# Designing a nanobody against a nuclear transport factor 2 family protein

The target is a nuclear transport factor 2 family protein from Paenibacillus.

Target sequence: MLTSLANPIQKFIEATNDHNMKALLSVFNDSSVVSDHGRDFSGLKEIKEWADTYYIGMNVTLEIKEATGTGDNYFVSTVVTGDFEGGPFPFDFHFSVNNDVIACLEIIG

Starting nanobody, numbered sequentially along the chain: QVQLQESGGGLVQAGGSLRLSCAASGNTSSIDSMGWYRQAPGKEREFVAAIAKPGSTDYADSVKGRFTISRDNAKNTVYLQMNSLKPEDTAVYYCASYFKPYWGQGTQVTVSS

Structure prediction before any mutation:
Amino acid sequence: MLTSLANPIQKFIEATNDHNMKALLSVFNDSSVVSDHGRDFSGLKEIKEWADTYYIGMNVTLEIKEATGTGDNYFVSTVVTGDFEGGPFPFDFHFSVNNDVIACLEIIG
Amino acid sequence: QVQLQESGGGLVQAGGSLRLSCAASGNTSSIDSMGWYRQAPGKEREFVAAIAKPGSTDYADSVKGRFTISRDNAKNTVYLQMNSLKPEDTAVYYCASYFKPYWGQGTQVTVSS
Repeated sequence: MLTSLANPIQKFIEATNDHNMKALLSVFNDSSVVSDHGRDFSGLKEIKEWADTYYIGMNVTLEIKEATGTGDNYFVSTVVTGDFEGGPFPFDFHFSVNNDVIACLEIIG
Repeated sequence: QVQLQESGGGLVQAGGSLRLSCAASGNTSSIDSMGWYRQAPGKEREFVAAIAKPGSTDYADSVKGRFTISRDNAKNTVYLQMNSLKPEDTAVYYCASYFKPYWGQGTQVTVSS
């Protein structure tokens, strides 16, 4: 299931579960956008702030339930745990990739 | 179940200050990734500020530099220090967890000119 995903998505998931901020940021660039809970975080600085506050900083851990997609667009259904009240929670990750970089990530819970 | 209770609102003159409190109760050991939101009459609820762990904070552009979010883990309480208040800060303020927010009654902040 993980090996069926584009390379930057595999790295994103591995970095998430290793809680590795440097590895996480390596799959984005200054044109990348992360959308989470109706807010957009554009570029590496804002994505790092998002990850520090809501993602890596909360020790988010993903369990992949289903992954679909081809080419540039992937949909990954997950169960998320971390340092927050409640859970595990289902979240869906929509990835757009471009040249080995995640161009857009939308997280829907 | 975690219950969240906002307090500290009131009427204040423009330029003044208020400190809001969000107390968590129930069987919680932490208040990780808590936030403040606000809703003015006739507008959508909007993000104000969030804190996850010491040093990990996020602010809406409209309040940056004027509002400070902090927390006291021993008291399971998150605070919003609001300085240099403006009439446009008038709203009901809510606290909620970032991941699965539940909205309570909130606390009214009214800033008079």

All structures and binding effects here are computed estimates that only experiments could confirm.

## CDR1, CDR2 and binder position 98

If S29F is made in the starting nanobody, is binding expected to suffer? Yes, predicted binding drops. Binder S29, in CDR1, has no lasting contact with the target, and the variant cannot be placed on the target reliably. The contacts do not explain the loss, so the starting design remains the parent, the best design so far.

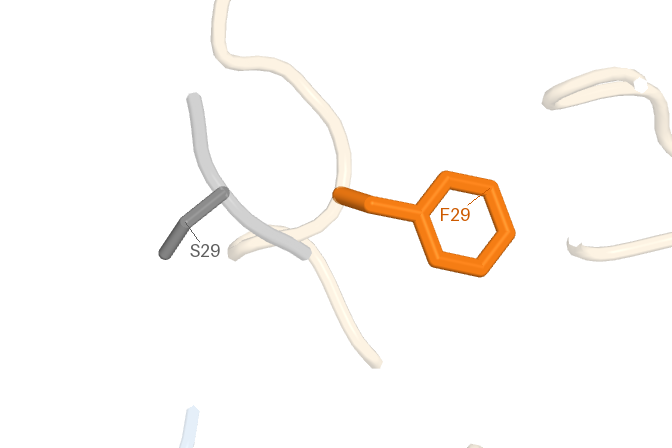
The S29F site has no target residue near enough to draw; in close-ups the old side chain is gray, the new one orange and target residues blue. Each close-up shows one of several predicted models, with close polar atoms joined by dashes; the text goes by what most predictions agree on, which may be fewer bonds.

Is a variant with T57G and Y98W expected to keep, gain or lose binding? It is likely to lose binding. Binder T57, in CDR2, only grazes target T53, while Y98, in CDR3, hydrogen-bonds to target D36 and H37 and packs against H37 and Y54. The variant has no dependable binding pose. Glycine may loosen CDR2 or tryptophan may be too bulky, but this round cannot separate the two.

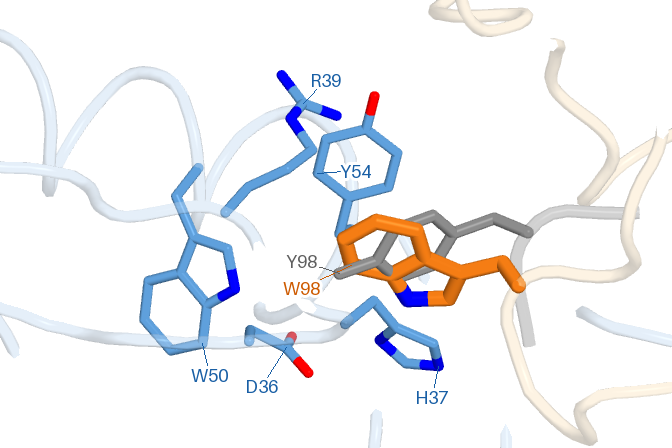
Y98W is shown with target D36, H37, R39, W50 and Y54.

Should Y98I be avoided? No, it boosts predicted binding. Isoleucine gives up the tyrosine's contacts with target D36 and H37 but still packs against Y54. Elsewhere, binder A50 loses contact with Y54, and binder K53 gains a hydrogen bond to the backbone of target G57. A smaller hydrophobic side chain may let the loops settle more comfortably, even at the cost of hydrogen bonds. Y98I is carried into the parent.

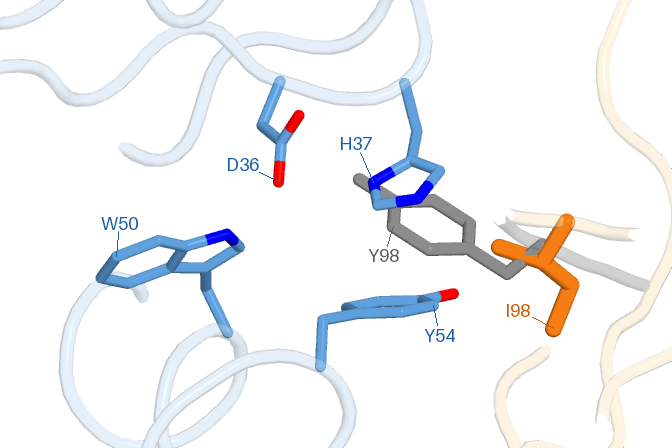
Y98I is shown with target D36, H37, W50 and Y54.

Would binding suffer if S56D and I98Y were made together? Yes, the prediction is much worse. In the parent, S56 of CDR2 brushes target T53 and I98 rests against target Y54. With an added negative charge and the tyrosine restored, no convincing complex emerges. The previous round suggests that the tyrosine is part of the problem, though the aspartate's share is unclear.

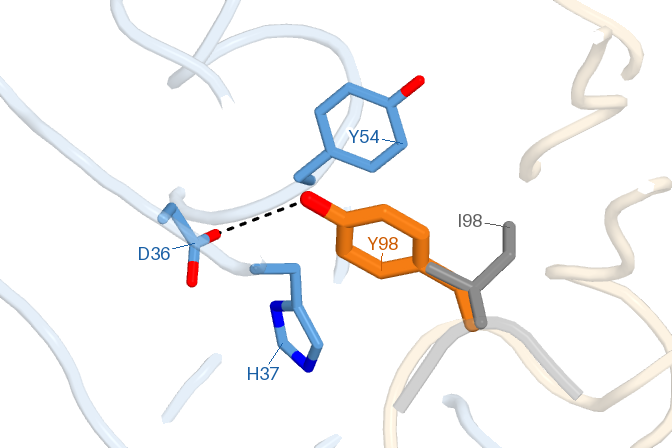
I98Y is shown with target D36, H37 and Y54.

## Around target M58

What is expected of a variant carrying S33T and S56H? It is likely to lose a great deal of binding. Both binder serines sit at the edge of contact, S33 of CDR1 by target M58 and F84, and S56 by target T53. Both replacements are larger, and the variant has no reliable pose. Crowding is plausible at either site.

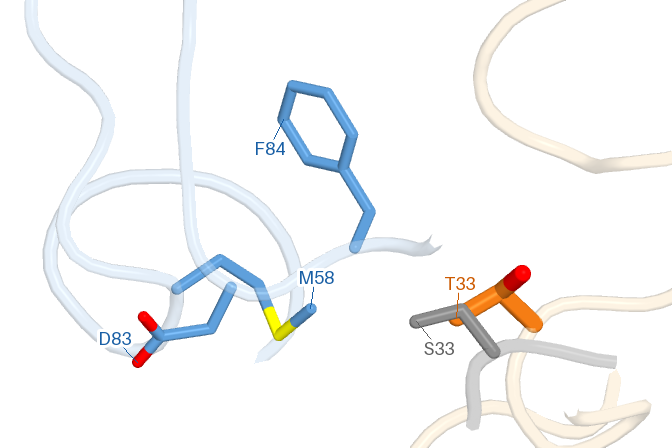
S33T is shown with target M58, D83 and F84.

Should S33I, on its own, be avoided? Yes, predicted binding falls sharply. Isoleucine might seem a good partner for the hydrophobic target residues M58 and F84, which serine only just reaches, yet the model cannot settle on a complex. Threonine and isoleucine both branch close to the backbone, so binder position 33 may lack room for that shape.

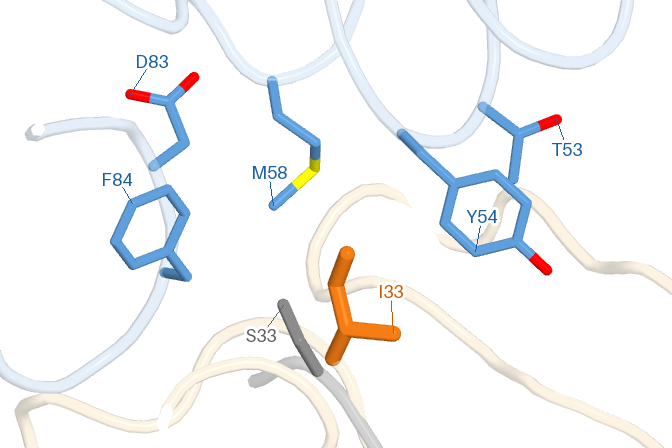
S33I is laid onto the parent's pose, with target T53, Y54, M58, D83 and F84.

If A52V is made, does the nanobody lose binding? No, binding is predicted to improve. Binder A52, in CDR2, packs against target T53, and valine extends that contact to Y54 and M58. Its extra methyl groups probably fill a hydrophobic space that alanine leaves open. The gain comes even though binder D32 now lies against target E85, bringing like charges together. A52V joins Y98I in the parent.

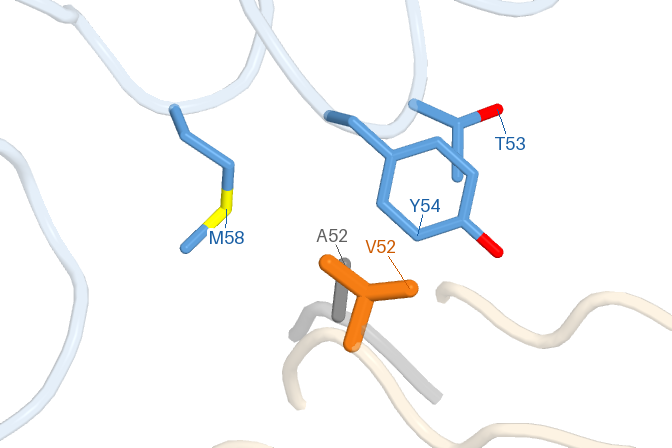
A52V is shown with target T53, Y54 and M58.

## CDR3 and the target's aromatic residues

Would D32S with F99M be expected to keep, gain or lose binding? The pair is likely to lose binding. Serine at binder position 32, in CDR1, removes the like-charge pairing with target E85, but also most of the contact. In CDR3, F99 makes a backbone hydrogen bond to target H37 and packs against M58 and F84. M99 lacks that bond and packs against F84, F89 and F91 instead. Either substitution could be responsible, and removing a repulsion is evidently no guarantee of a gain.

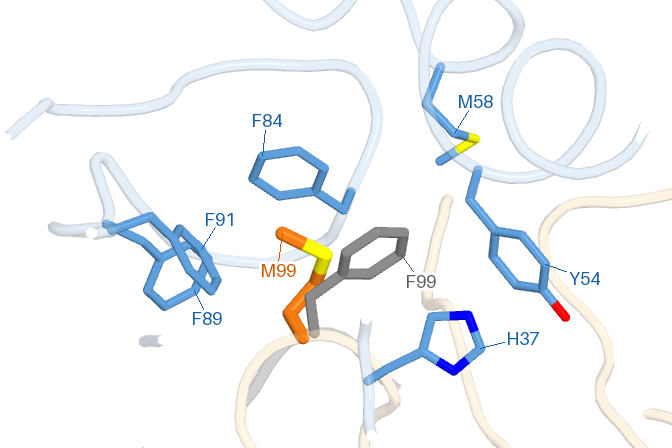
F99M is shown with target H37, Y54, M58, F84, F89 and F91.

Is I98Y best avoided now that the parent has V52? Yes, predicted binding drops. Like isoleucine, tyrosine packs against target Y54, and it adds packing and a backbone hydrogen bond with target H37. The added contacts do not account for the result, but it agrees with the earlier preference for isoleucine.

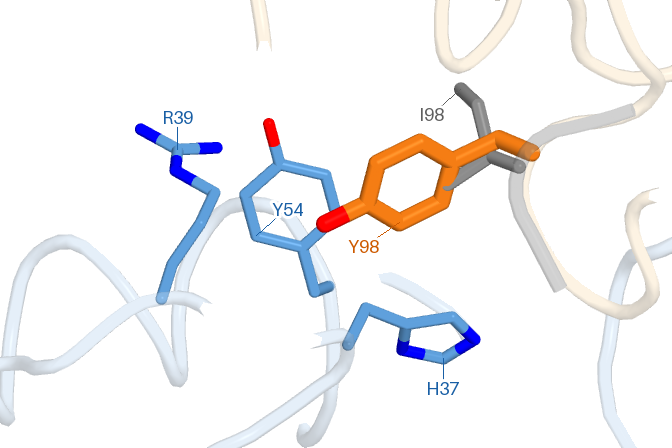
I98Y is shown with target H37, R39 and Y54.

If T28R and F99E are introduced, does binding suffer? Yes, the predicted loss is large, and no trustworthy pose remains. Binder T28, in CDR1, makes no consistent target contact, whereas F99 lies against target M58 and F84. Burying a carboxylate among those nonpolar side chains should be costly. That makes F99E the likelier cause, although it is not tested alone.

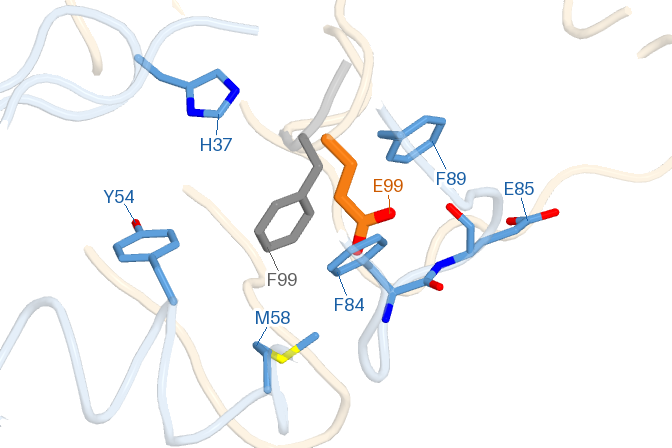
F99E is laid onto the parent's pose, with target H37, Y54, M58, F84, E85 and F89.

How is the K100A variant expected to fare? It is likely to bind far less well. Binder K100, in CDR3, packs against target F89, while the alanine variant cannot be positioned with confidence. Lysine has a long hydrocarbon stem that can lie along an aromatic ring, and alanine is probably too short to replace it.

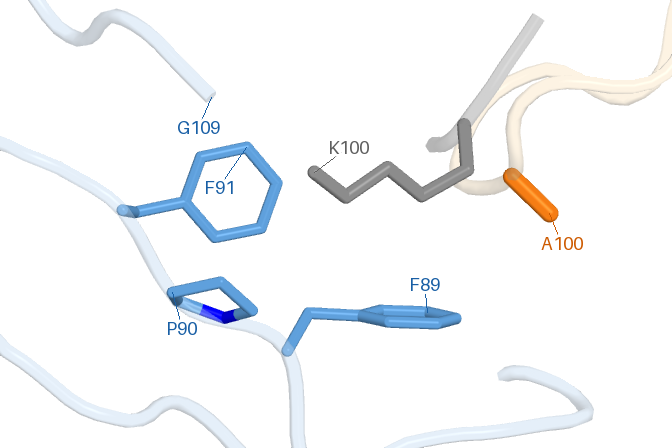
K100A is laid onto the parent's pose, with target F89, P90, F91 and G109.

## The polar contacts of CDR2 and the CDR3 loop

Should the combination of T28N and K53W be avoided? Yes, predicted binding drops steeply. Binder T28 has no steady partner, but K53, in CDR2, hydrogen-bonds to the backbone of target G57 and packs against M58. The variant yields no reliable complex. Tryptophan may be unable to reproduce the reach of lysine's flexible, amine-tipped chain, though T28N could also contribute.

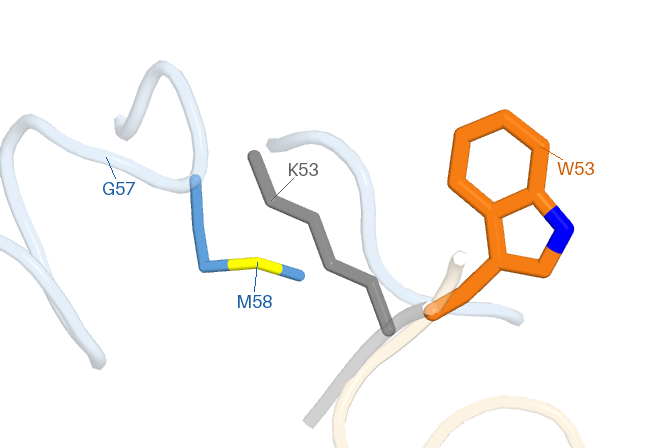
K53W is laid onto the parent's pose, with target G57 and M58.

Would making D58P and F99D harm binding? Yes, severely, according to the prediction. Binder D58, in CDR2, forms a salt bridge with target R39 and both hydrogen-bonds to and packs against Y54. Proline cannot supply those polar contacts, and F99D puts a charge where phenylalanine meets target M58 and F84. Either could explain why the variant has no credible pose.

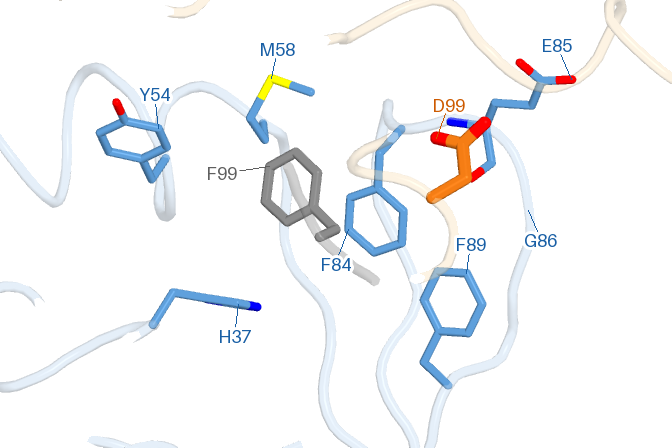
F99D is laid onto the parent's pose, with target H37, Y54, M58, F84, E85 and F89.

Are K100Y and P101K together expected to keep, gain or lose binding? They are likely to lose much of it. Binder K100 lies against target F89, and P101 lightly touches target H37. After both substitutions, the nanobody's placement is uncertain. A rigid ring may fit worse than lysine's stem, or losing proline may change the shape of CDR3.

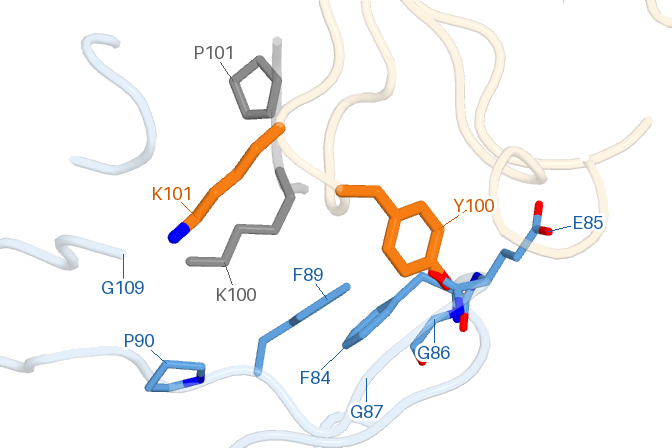
K100Y and P101K are laid onto the parent's pose, with target residues including F84, E85, F89 and P90.

Is there reason to avoid S56D by itself? Yes, predicted binding declines. Serine's faint contact with target T53 disappears with aspartate. Binder F99 gains packing against target Y54, but binder V52 loses target M58 and binder D58 no longer packs against Y54. A substitution at the rim thus appears to unsettle more central CDR2 contacts.

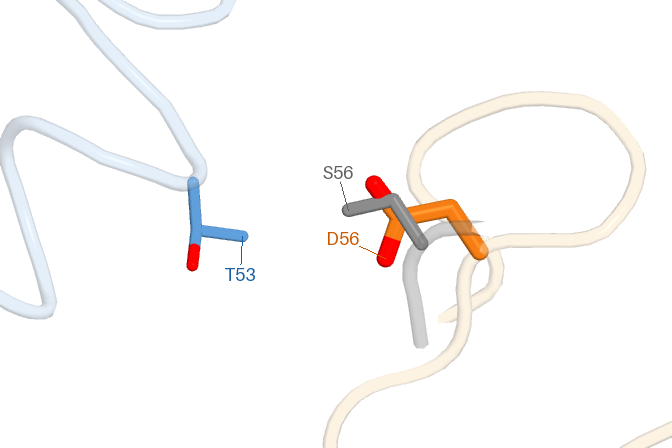
S56D is shown with target T53.

If D58N and P101R are made, is binding expected to suffer? Yes, greatly, and the model finds no dependable pose. Asparagine resembles binder D58 in size and can still form hydrogen bonds, but it lacks the charge for a salt bridge with target R39. Arginine, meanwhile, replaces the loop-stiffening proline near target H37. Neither effect is isolated.

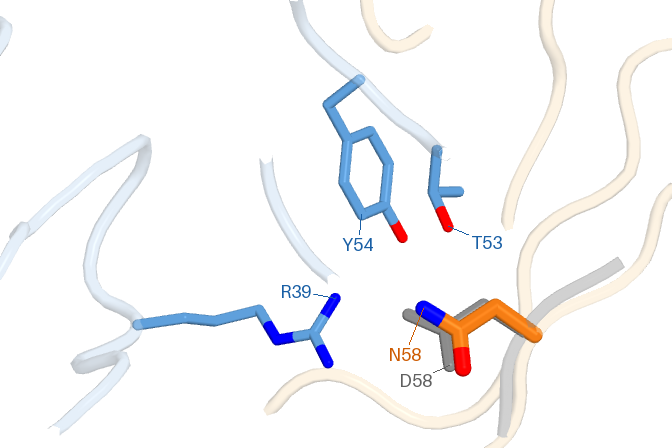
D58N is laid onto the parent's pose, with target R39, T53 and Y54.

## Beside target E85 and H37

Is a variant with D32E and F99M expected to keep, gain or lose binding? It is likely to gain binding. Binder E32 still packs against target E85 and adds a backbone hydrogen bond to it, without the close like-charge pairing of D32. The longer side chain may let its charge point away. M99 keeps the backbone hydrogen bond to target H37 and packs against F84, F89 and F91 in place of M58 and F84. Binder S33 also gains packing on target F84, and binder K100 a hydrogen bond to the backbone of target P90.

Because F99M loses ground with D32S in the same parent, glutamate appears preferable to serine beside E85. Whether methionine helps on its own is unknown. Both substitutions enter the parent.

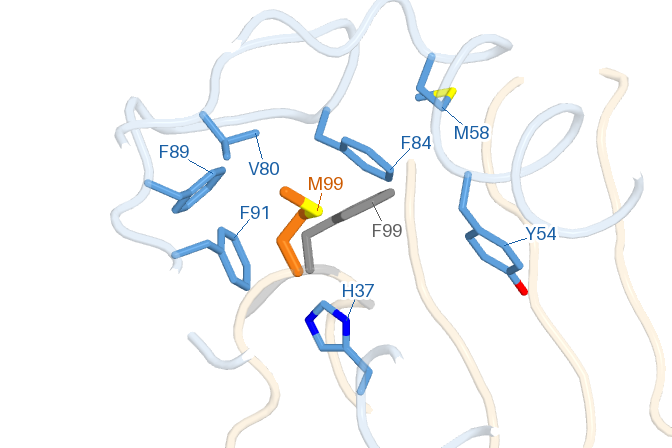
F99M is shown with target H37, Y54, M58, V80, F84, F89 and F91.

Should I98Y be avoided in this parent? Yes, predicted binding falls a long way. Here binder I98 makes a backbone hydrogen bond to target H37, and the tyrosine variant has no reliable pose. The ring may be too large for this arrangement of CDR3, so isoleucine stays.

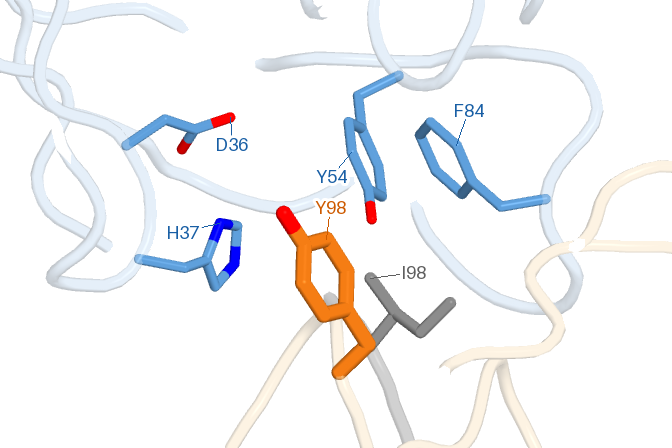
I98Y is shown with target D36, H37, Y54 and F84.

## What this target wants from a binder

The best design carries D32E, A52V, Y98I and F99M. It is predicted to bind far better than the starting nanobody, with moderate confidence in the modelled interface.

Final sequence: QVQLQESGGGLVQAGGSLRLSCAASGNTSSIESMGWYRQAPGKEREFVAAIVKPGSTDYADSVKGRFTISRDNAKNTVYLQMNSLKPEDTAVYYCASIMKPYWGQGTQVTVSS

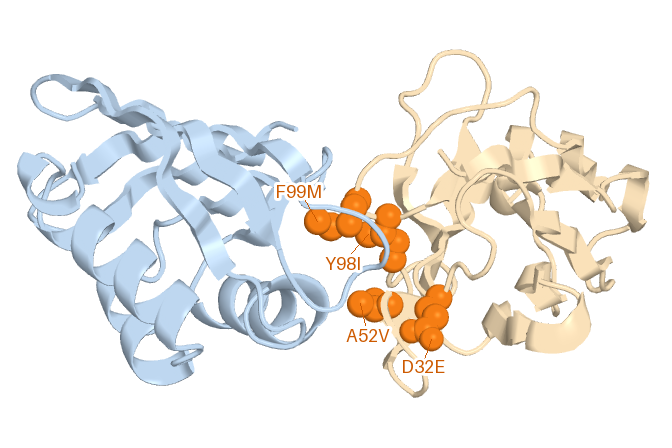
The final complex has the target in pale blue, the binder in pale orange and the side chains that differ from the start as orange spheres.

The predictions favor hydrophobic side chains of moderate size at the center. Binder V52 covers target T53, Y54 and M58, while M99, alongside E32, suits the cluster of target F84, F89 and F91. Position 98 does better with isoleucine than tyrosine, and the backbones of binder residues 98 and 99 hydrogen-bond to target H37.

Around this center, the models favor keeping an acid at binder position 58 for target R39 and Y54, with framework F47 also packing against R39. They retain long lysines at binder position 53, for target G57 and M58, and at 100, for target F89, P90 and F91. Binder E32 and a small serine at 33 engage target E85, with the serine also touching F84.

The predictions argue most directly against binder substitutions S29F, S33I, S56D, I98Y and K100A. Acids at position 99, tryptophan at 53 or 98, and replacing D58 or P101 also look unfavorable, though that evidence comes only from paired substitutions.